# Side-chain swaps in a minibinder against Cellulomonas thioredoxin

Target, Cellulomonas thioredoxin: MSTVDVTDLTFEHEVLRSDLPVVVDFWAEWCGPCRLVSPVIEELSEEYAGRVKFVKVDTEENPGLREDMRVQSIPYLAFFTGGELENGLIGARPKAVIKEAVEELLAARETQSGS

Starting minibinder, 74 residues: NHDLRELERYAERKIRRLRRAKRRGDESAIRYLRMLASVYRWQGEQLAIKYPEAVEDFRSFMRAADEMERILAQ

Structure prediction before any mutation:
């Protein structure tokens, strides 16, 4: 169990200043399909512990991030490195699709670091 | 149409906030607004690919990202 709940107030510390790539799961209690994604995120957080940080943002409790990032459809997974958005996945996706995006995020970071 | 004006006013407020943050050396605000510029860039690119008929919407996102990136590079 490695996911972190992140808020409007903690987003900078937990996501923007993270030394690891970060996957942000934007969700809400009323969102049925979000329940399909949540266990996948928990599994991946364990699988990638120490390499990728997984966090969750409740869009009902965090209107600042929702408005500023214009999150209009959930579930939404946002992929960050170095405090900048690299990719996003809208809608509930199978674990294989999400894992592929995580691997691409890791590959992109290594290229930036090695180059 | 009126959604575009709201988007442009919203983007203008973020651009003003970024200019102020740069002037003051407010690194936390600069970091947050750099992140927002990357979000608007990505959203504009996705709209251009998936919804080419919404050209005015993604032009607004792209223009906002362009301006913010210019300020960040100064």
């Amino acid at each position: 169990m490695s996911t972190v709940d992140v808020t409007d107030l903690t987003f900078e510390h937990e996501v923007l200043r993270s030394d690891l790539p970060v996957v942000v799961d934007f969700w809400a209690e009323w969102c049925g399909p979000c329940r399909l994604v949540s266990p996948v995120i928990e599994e991946l957080s364990e699988e990638y512990a120490g390499r990728v940080k997984f966090v969750k943002v409740d869009t009902e409790e965090n209107p600042g991030l929702r408005e500023d990032m214009r999150v209009q459809s959930i579930p939404y997974l946002a992929f960050f490195t170095g405090g900048e958005l690299e990719n996003g996945l809208i809608g509930a996706r199978p674990k294989a699709v999400i894992k592929e995006a995580v691997e691409e995020l890791l590959a992109a970071r290594e290229t930036q670091s090695g180059s | 149409n009126h959604d575009l004006r709201e988007l442009e006013r919203y983007a203008e407020r973020k651009i003003r906030r970024l200019r102020r943050a740069k002037r003051r050396g407010d690194e936390s605000a600069i970091r947050y607004l750099r992140m927002l510029a990357s979000v608007y860039r990505w959203q504009g690119e996705q709209l251009a690919i998936k919804y080419p008929e919404a050209v005015e919407d993604f032009r607004s996102f792209m223009r906002a990202a362009d301006e913010m990136e210019r300020i960040l590079a100064q």

The site combined hydrophobic target residues (F11, L16, M69, F80, L85) with charged ones (E12, R17, E67, D68, R70, E84). Binder helix 2 made most of the starting contacts. All structures and changes in binding described here were predicted, not measured. Each mutant was made from and compared with the reference, the best design up to that point.

## R31I, Y32K and S38D

In binder helix 2, R31 formed a salt bridge with target E12, Y32 hydrogen-bonded to target D68, and S38 to the backbone of target L85. The triple mutant was predicted to bind far worse. It could not be placed reliably on the target, and no single swap could be blamed.

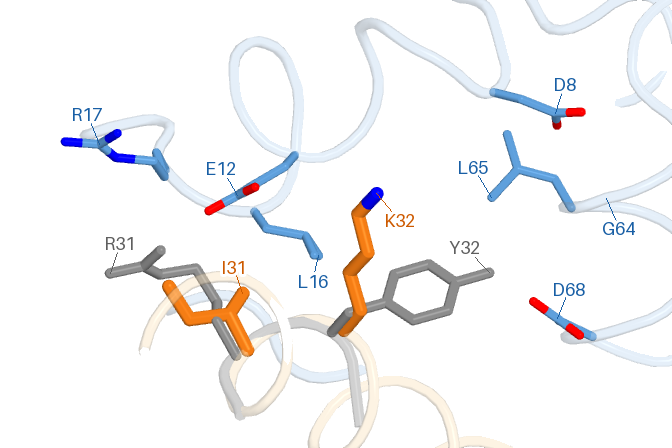
Y32K and R31I overlaid on the reference pose near target E12, L16 and D68, with old side chains gray, new ones orange and target residues blue. Only one of the repeated predictions is pictured each time, with dashes for its possible hydrogen bonds; the text counts only contacts that most of the models share.

## K14E, R31K and R34K

Binder K14 and R31 paired with target D68 and E12, respectively, while R34 lay against target E84. These swaps were predicted to be deleterious. K34 gained a salt bridge to target E84, but K31 lost its own, and E14 put a negative charge beside target D68. Those costs probably outweighed the gain, even with binder R13 now bridging to target D68.

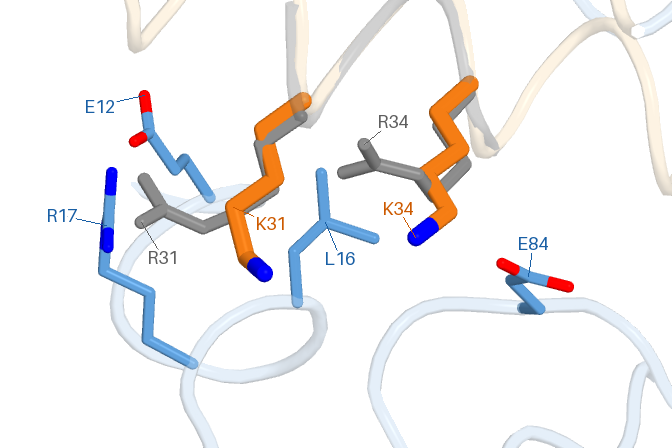
R31K and R34K with target E12, L16, R17 and E84.

## S28T, M35S and F61M

Binder S28 hydrogen-bonded to target E12, M35 nestled among target F11, L16, M69 and F80, and F61 met target R70. The mutant was inferior by the score. Within that hydrophobic cluster, S35 reached only target L16. A small polar side chain probably filled the space poorly, although this swap was not isolated.

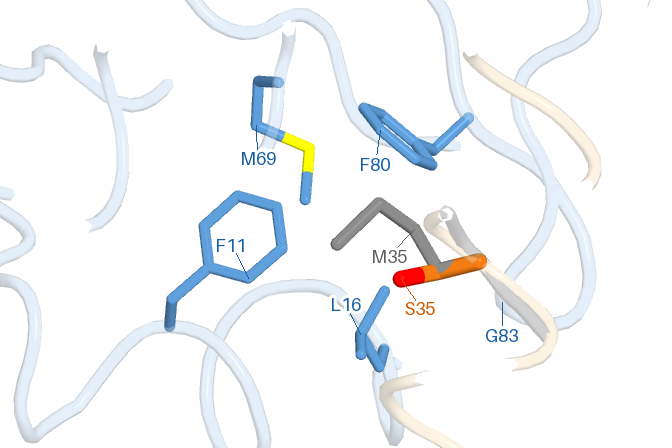
M35S with target F11, L16, M69 and F80.

## V39P

Binder V39, within helix 2, rested on target M69 and L85. With proline there, predicted binding was far worse. No dependable binding arrangement emerged. Proline lacks the amide hydrogen that a helix needs, so it may have distorted the main contact helix.

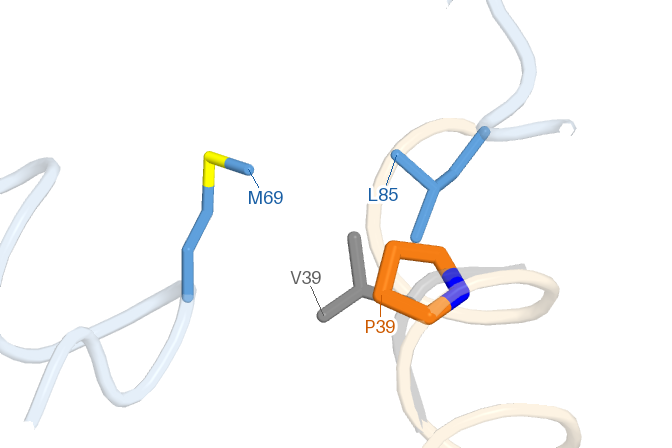
V39P overlaid on the reference pose near target M69 and L85.

## Y10F and Y40F

Binder Y10 hydrogen-bonded to target E67 and D68, and Y40 to the backbone of target D68. Removing both hydroxyls was predicted to be beneficial, and this mutant became the reference. F10 lay against target E67 and R70, whereas F40 only grazed the latter. Nonpolar contact may have repaid the lost bonds, since burying a hydroxyl costs its interactions with water.

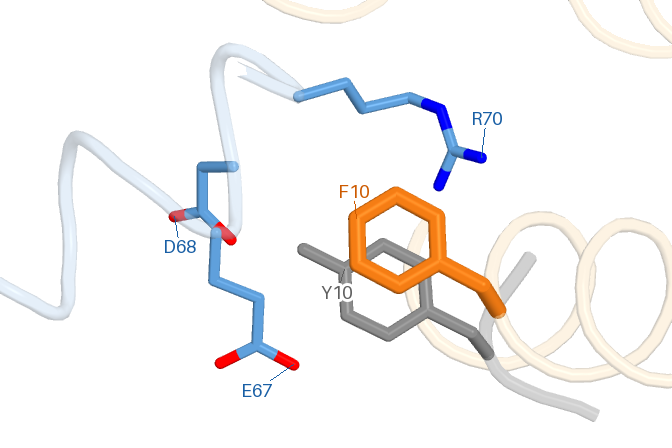
Y10F with target E67, D68 and R70.

## D3E

Binder D3, early in helix 1, had no lasting contact with the target. The swap was predicted to be neutral and was not kept. E3 likewise made no steady contact, consistent with a conservative change outside the interface.

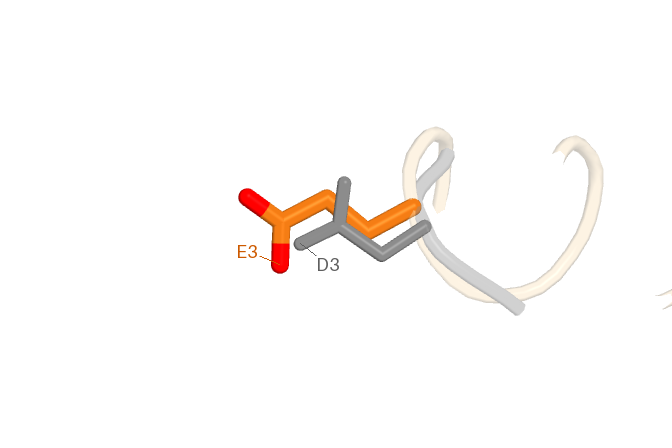
D3E, with no target residue near enough to draw.

## R13S, R31N and Y32W

Binder R13 brushed target E67, R31 contacted target E12, L16 and R17, and Y32 met target L16 and D68. The mutant was far inferior by the score. W32 reached target F11 and L65, but neither it nor N31 touched target L16. Target E12 gained a hydrogen bond from N31 while losing its salt bridge and its bond to binder S28. The bulkier ring may have unsettled this end of the helix.

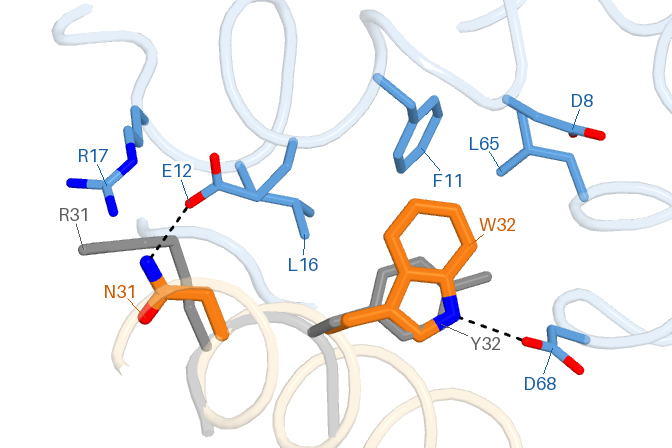
Y32W and R31N with target F11, E12, L16, L65 and D68.

## Q43D

Binder Q43, in helix 2, leaned on target R70. The aspartate mutant was predicted to bind worse, even though D43 formed a salt bridge with that arginine. Stripping water from a short, charged side chain may have cost more than the pairing returned.

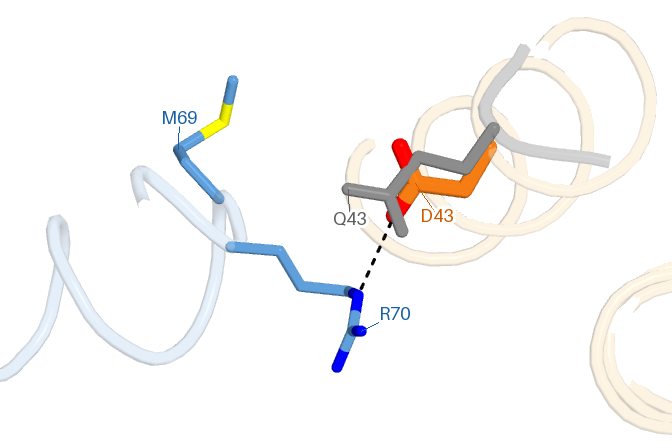
Q43D with target M69 and R70.

## Y32E

Binder Y32 touched target L16 and hydrogen-bonded to target D68. Glutamate was predicted to be strongly deleterious. The mutant's placement was uncertain, but losing the ring and adding an acid near target D68 was a plausible cause.

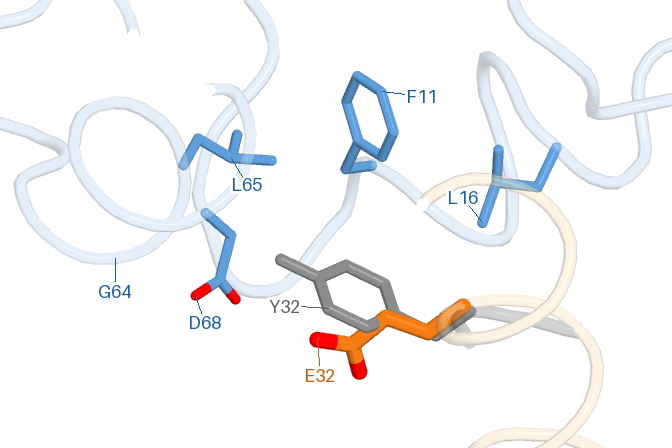
Y32E overlaid on the reference pose near target L16, L65 and D68.

## V39L, F40Y and W42D

Binder V39 contacted target M69 and L85, F40 skimmed target R70, and W42 covered target L85, N87 and G88. Together the swaps made predicted binding far worse. D42 hydrogen-bonded to target Y76 but left target N87 and G88, and binder S38 lost its bond to the target backbone. Losing the broad indole probably loosened the hold on this strand, though the larger L39 may have contributed.

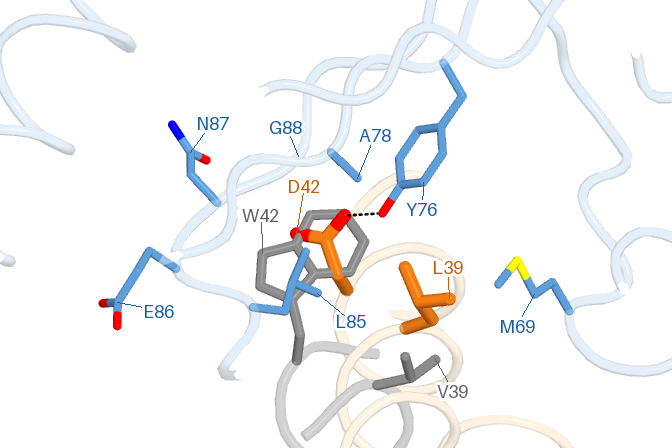
W42D and V39L with target M69, Y76, L85, N87 and G88.

## F40Y, A65L and D66R

Binder F40 made only glancing contact with target R70, while A65 and D66, in helix 3, had no steady target partners. This mutant was superior by the score and became the reference. The restored Y40 hydrogen-bonded to the backbone of target D68, and binder M35 regained target F11. L65 and R66 stayed off the interface, so the gain could have come from those contacts or indirectly from helix 3.

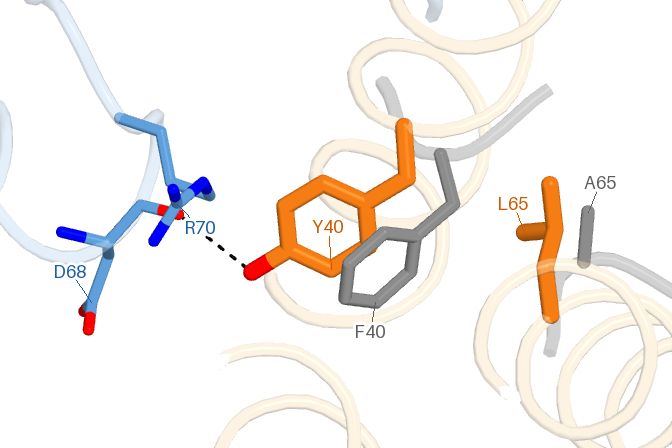
F40Y and A65L with target D68 and R70.

## L7R, R31Y and Q43V

Binder L7 touched target R70, R31 paired with target E12, and Q43 hydrogen-bonded to the backbone of target M69. The combination was predicted to be deleterious. Both polar interactions disappeared, and R7 brought a positive charge close to target R70. Any of these could have contributed.

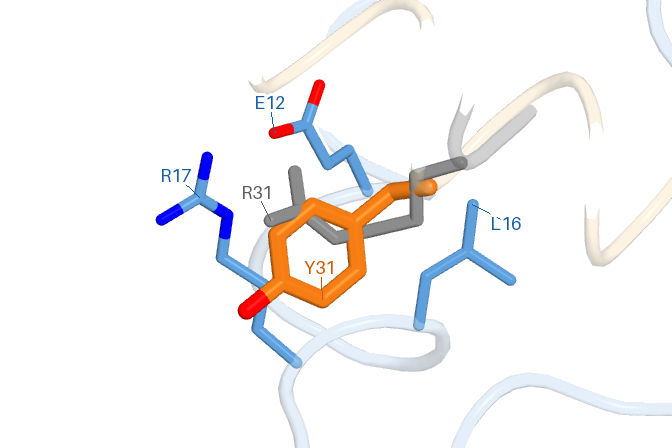
R31Y with target E12, L16 and R17.

## R17E and Y40Q

The binder's R17 scarcely reached target D68, whose backbone accepted a hydrogen bond from binder Y40. Predicted binding was essentially unchanged, and the reference stayed. Neither new residue held a target contact, but binder E6 gained a salt bridge with target R70, possibly offsetting the lost bond.

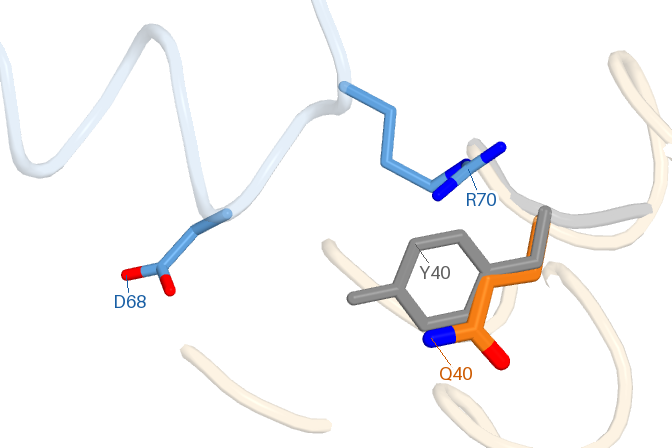
Y40Q with target D68 and R70.

## S28T and R31L

Binder S28 and R31 both made polar contacts with target E12. The swaps were predicted to be neutral and were not carried forward. T28 rested against target E12, and L31 against target E12, L16 and R17. Keeping that packing while removing repulsion from target R17 may have balanced the lost polar interactions.

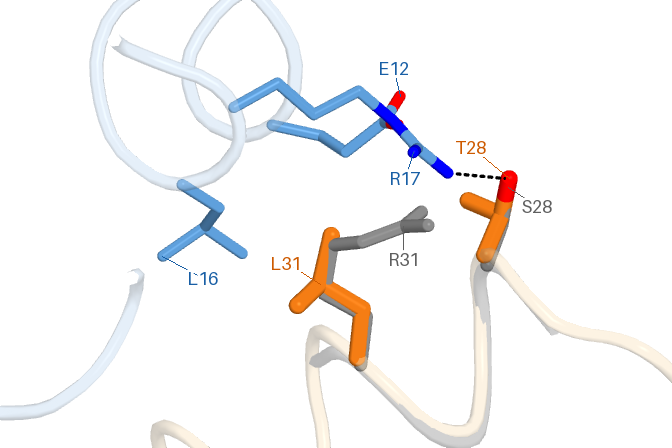
R31L and S28T with target E12, L16 and R17.

## R31T and S38D

Binder R31 spanned target E12, L16 and R17, while S38 sat against target E84 and bonded to the backbone of target L85. This pair was inferior by the score. T31 retained only target L16, and D38 lost the bond and hardly met the strand. Threonine was probably too short, and aspartate poorly suited beside the acidic target E84.

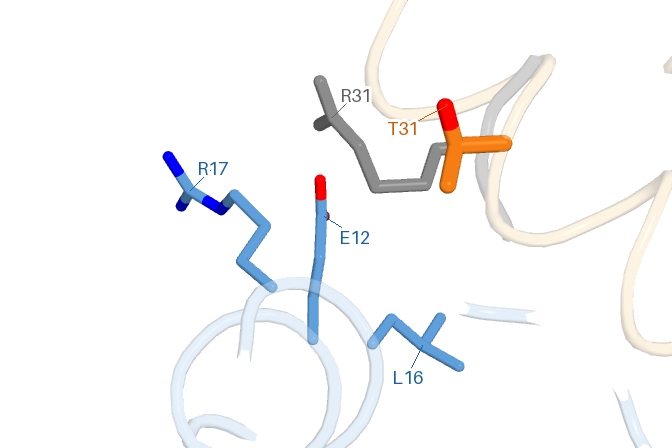
R31T with target E12, L16 and R17.

## Y32F

Binder Y32 lay against target D68 and hydrogen-bonded to it. Phenylalanine was level with the reference by the score and was not adopted. F32 contacted target L16, L65 and D68 without the bond, suggesting that the ring mattered more than its hydroxyl.

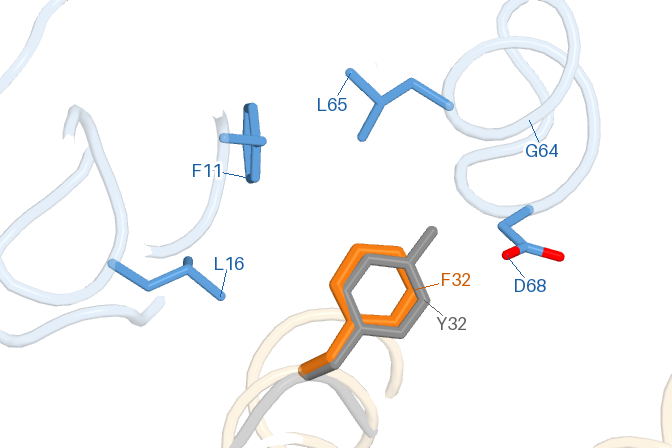
Y32F with target L16, L65 and D68.

## E12R

The binder's E12, in helix 1, had no persistent target contact. The charge-reversed mutant was predicted to bind better and became the reference. R12 also stayed off the target, although binder Y40 and Q43 gained contacts with target R70. No direct contact explained the improvement.

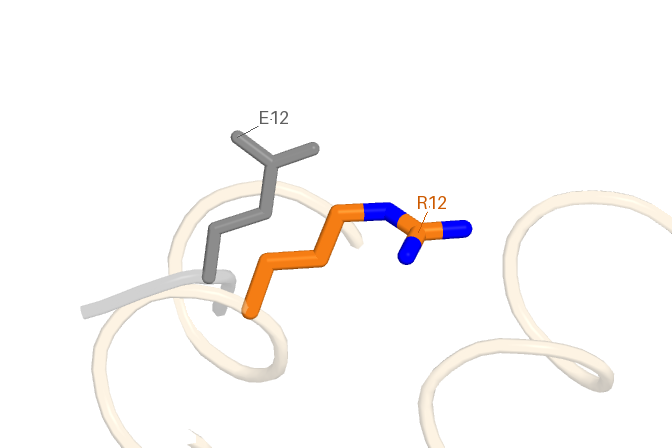
Binder E12R, with no target residue near enough to draw.

## E6R, L7V and Y40D

Binder L7, Y40 and, faintly, E6 touched target R70; Y40 also bonded to the backbone of target D68. The swaps were predicted to be strongly deleterious. D40 formed a salt bridge with target R70, but binder positions 6, 7 and 10 lost touch with it, and binder K14 lost its bridge to target D68. The new ion pair apparently could not compensate for loosening helix 1.

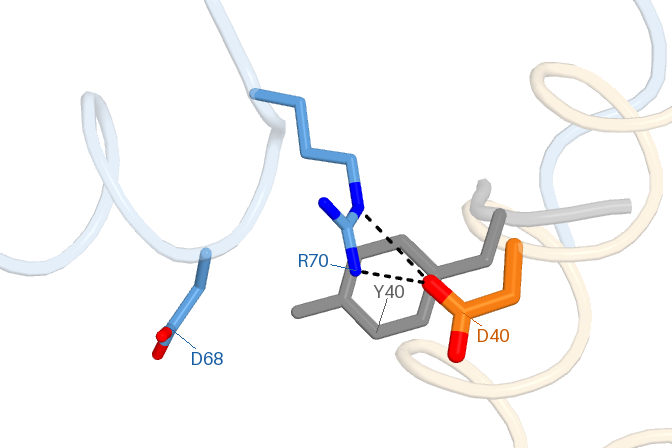
Y40D with target D68 and R70.

## L7M and L36G

Binder L7 contacted target R70, and L36 lay over target D68 and M69. The mutant was predicted to bind worse. M7 made only marginal contact, and G36 none that lasted. Glycine probably left a gap and may also have destabilized helix 2.

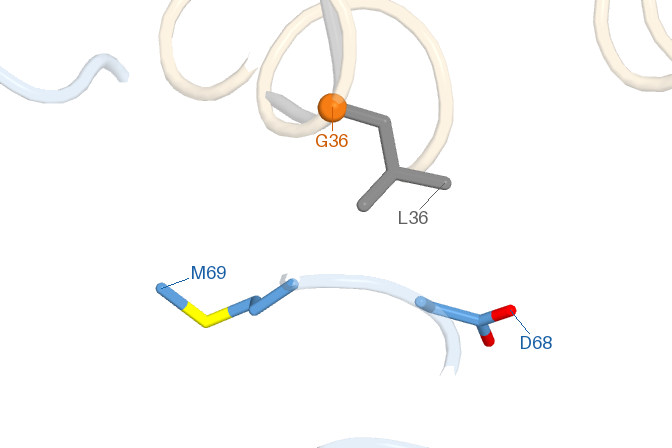
L36G with target D68 and M69.

## Y10F, E12R, A65L and D66R together

The best design was the reference established by E12R: NHDLRELERFARRKIRRLRRAKRRGDESAIRYLRMLASVYRWQGEQLAIKYPEAVEDFRSFMRALREMERILAQ

It carried these four swaps, with position 40 back at tyrosine, and was predicted to bind far better than the start, through a confidently modelled interface. Of the changed residues, only F10 touched the target.

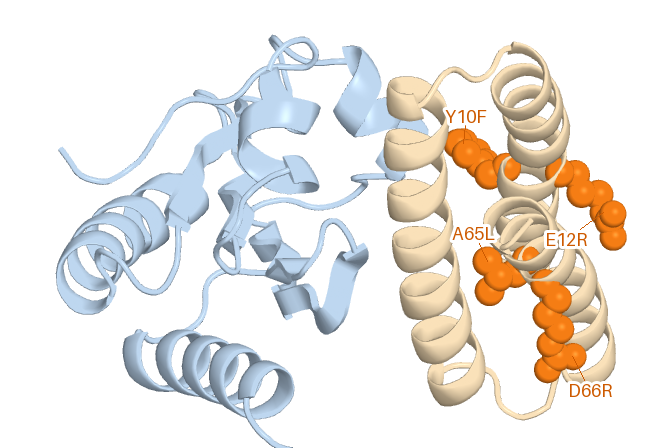
The final complex, with the target pale blue, the binder pale orange and side chains that differ from the start as orange spheres.

The predictions favored an intact helix 2 with hydrophobic M35, L36 and V39 around target M69, tyrosine or phenylalanine at 32, and a small S38 and broad W42 along the strand bearing target L85. Binder position 31 suited arginine or, alongside T28, leucine, both spanning target E12, L16 and R17. Target D68 suited a positive partner such as K14, while target R70 was best surrounded by uncharged L7, F10, Y40 and Q43, although Y40 appeared replaceable.

The predictions disfavored proline or glycine in the contact helix, shrinking its hydrophobic side chains, and placing acids at binder positions 14, 32, 38, 40, 42 or 43, even where a salt bridge formed. Of these penalties, only those of V39P, Y32E and Q43D were isolated; the rest were inferred from combined swaps.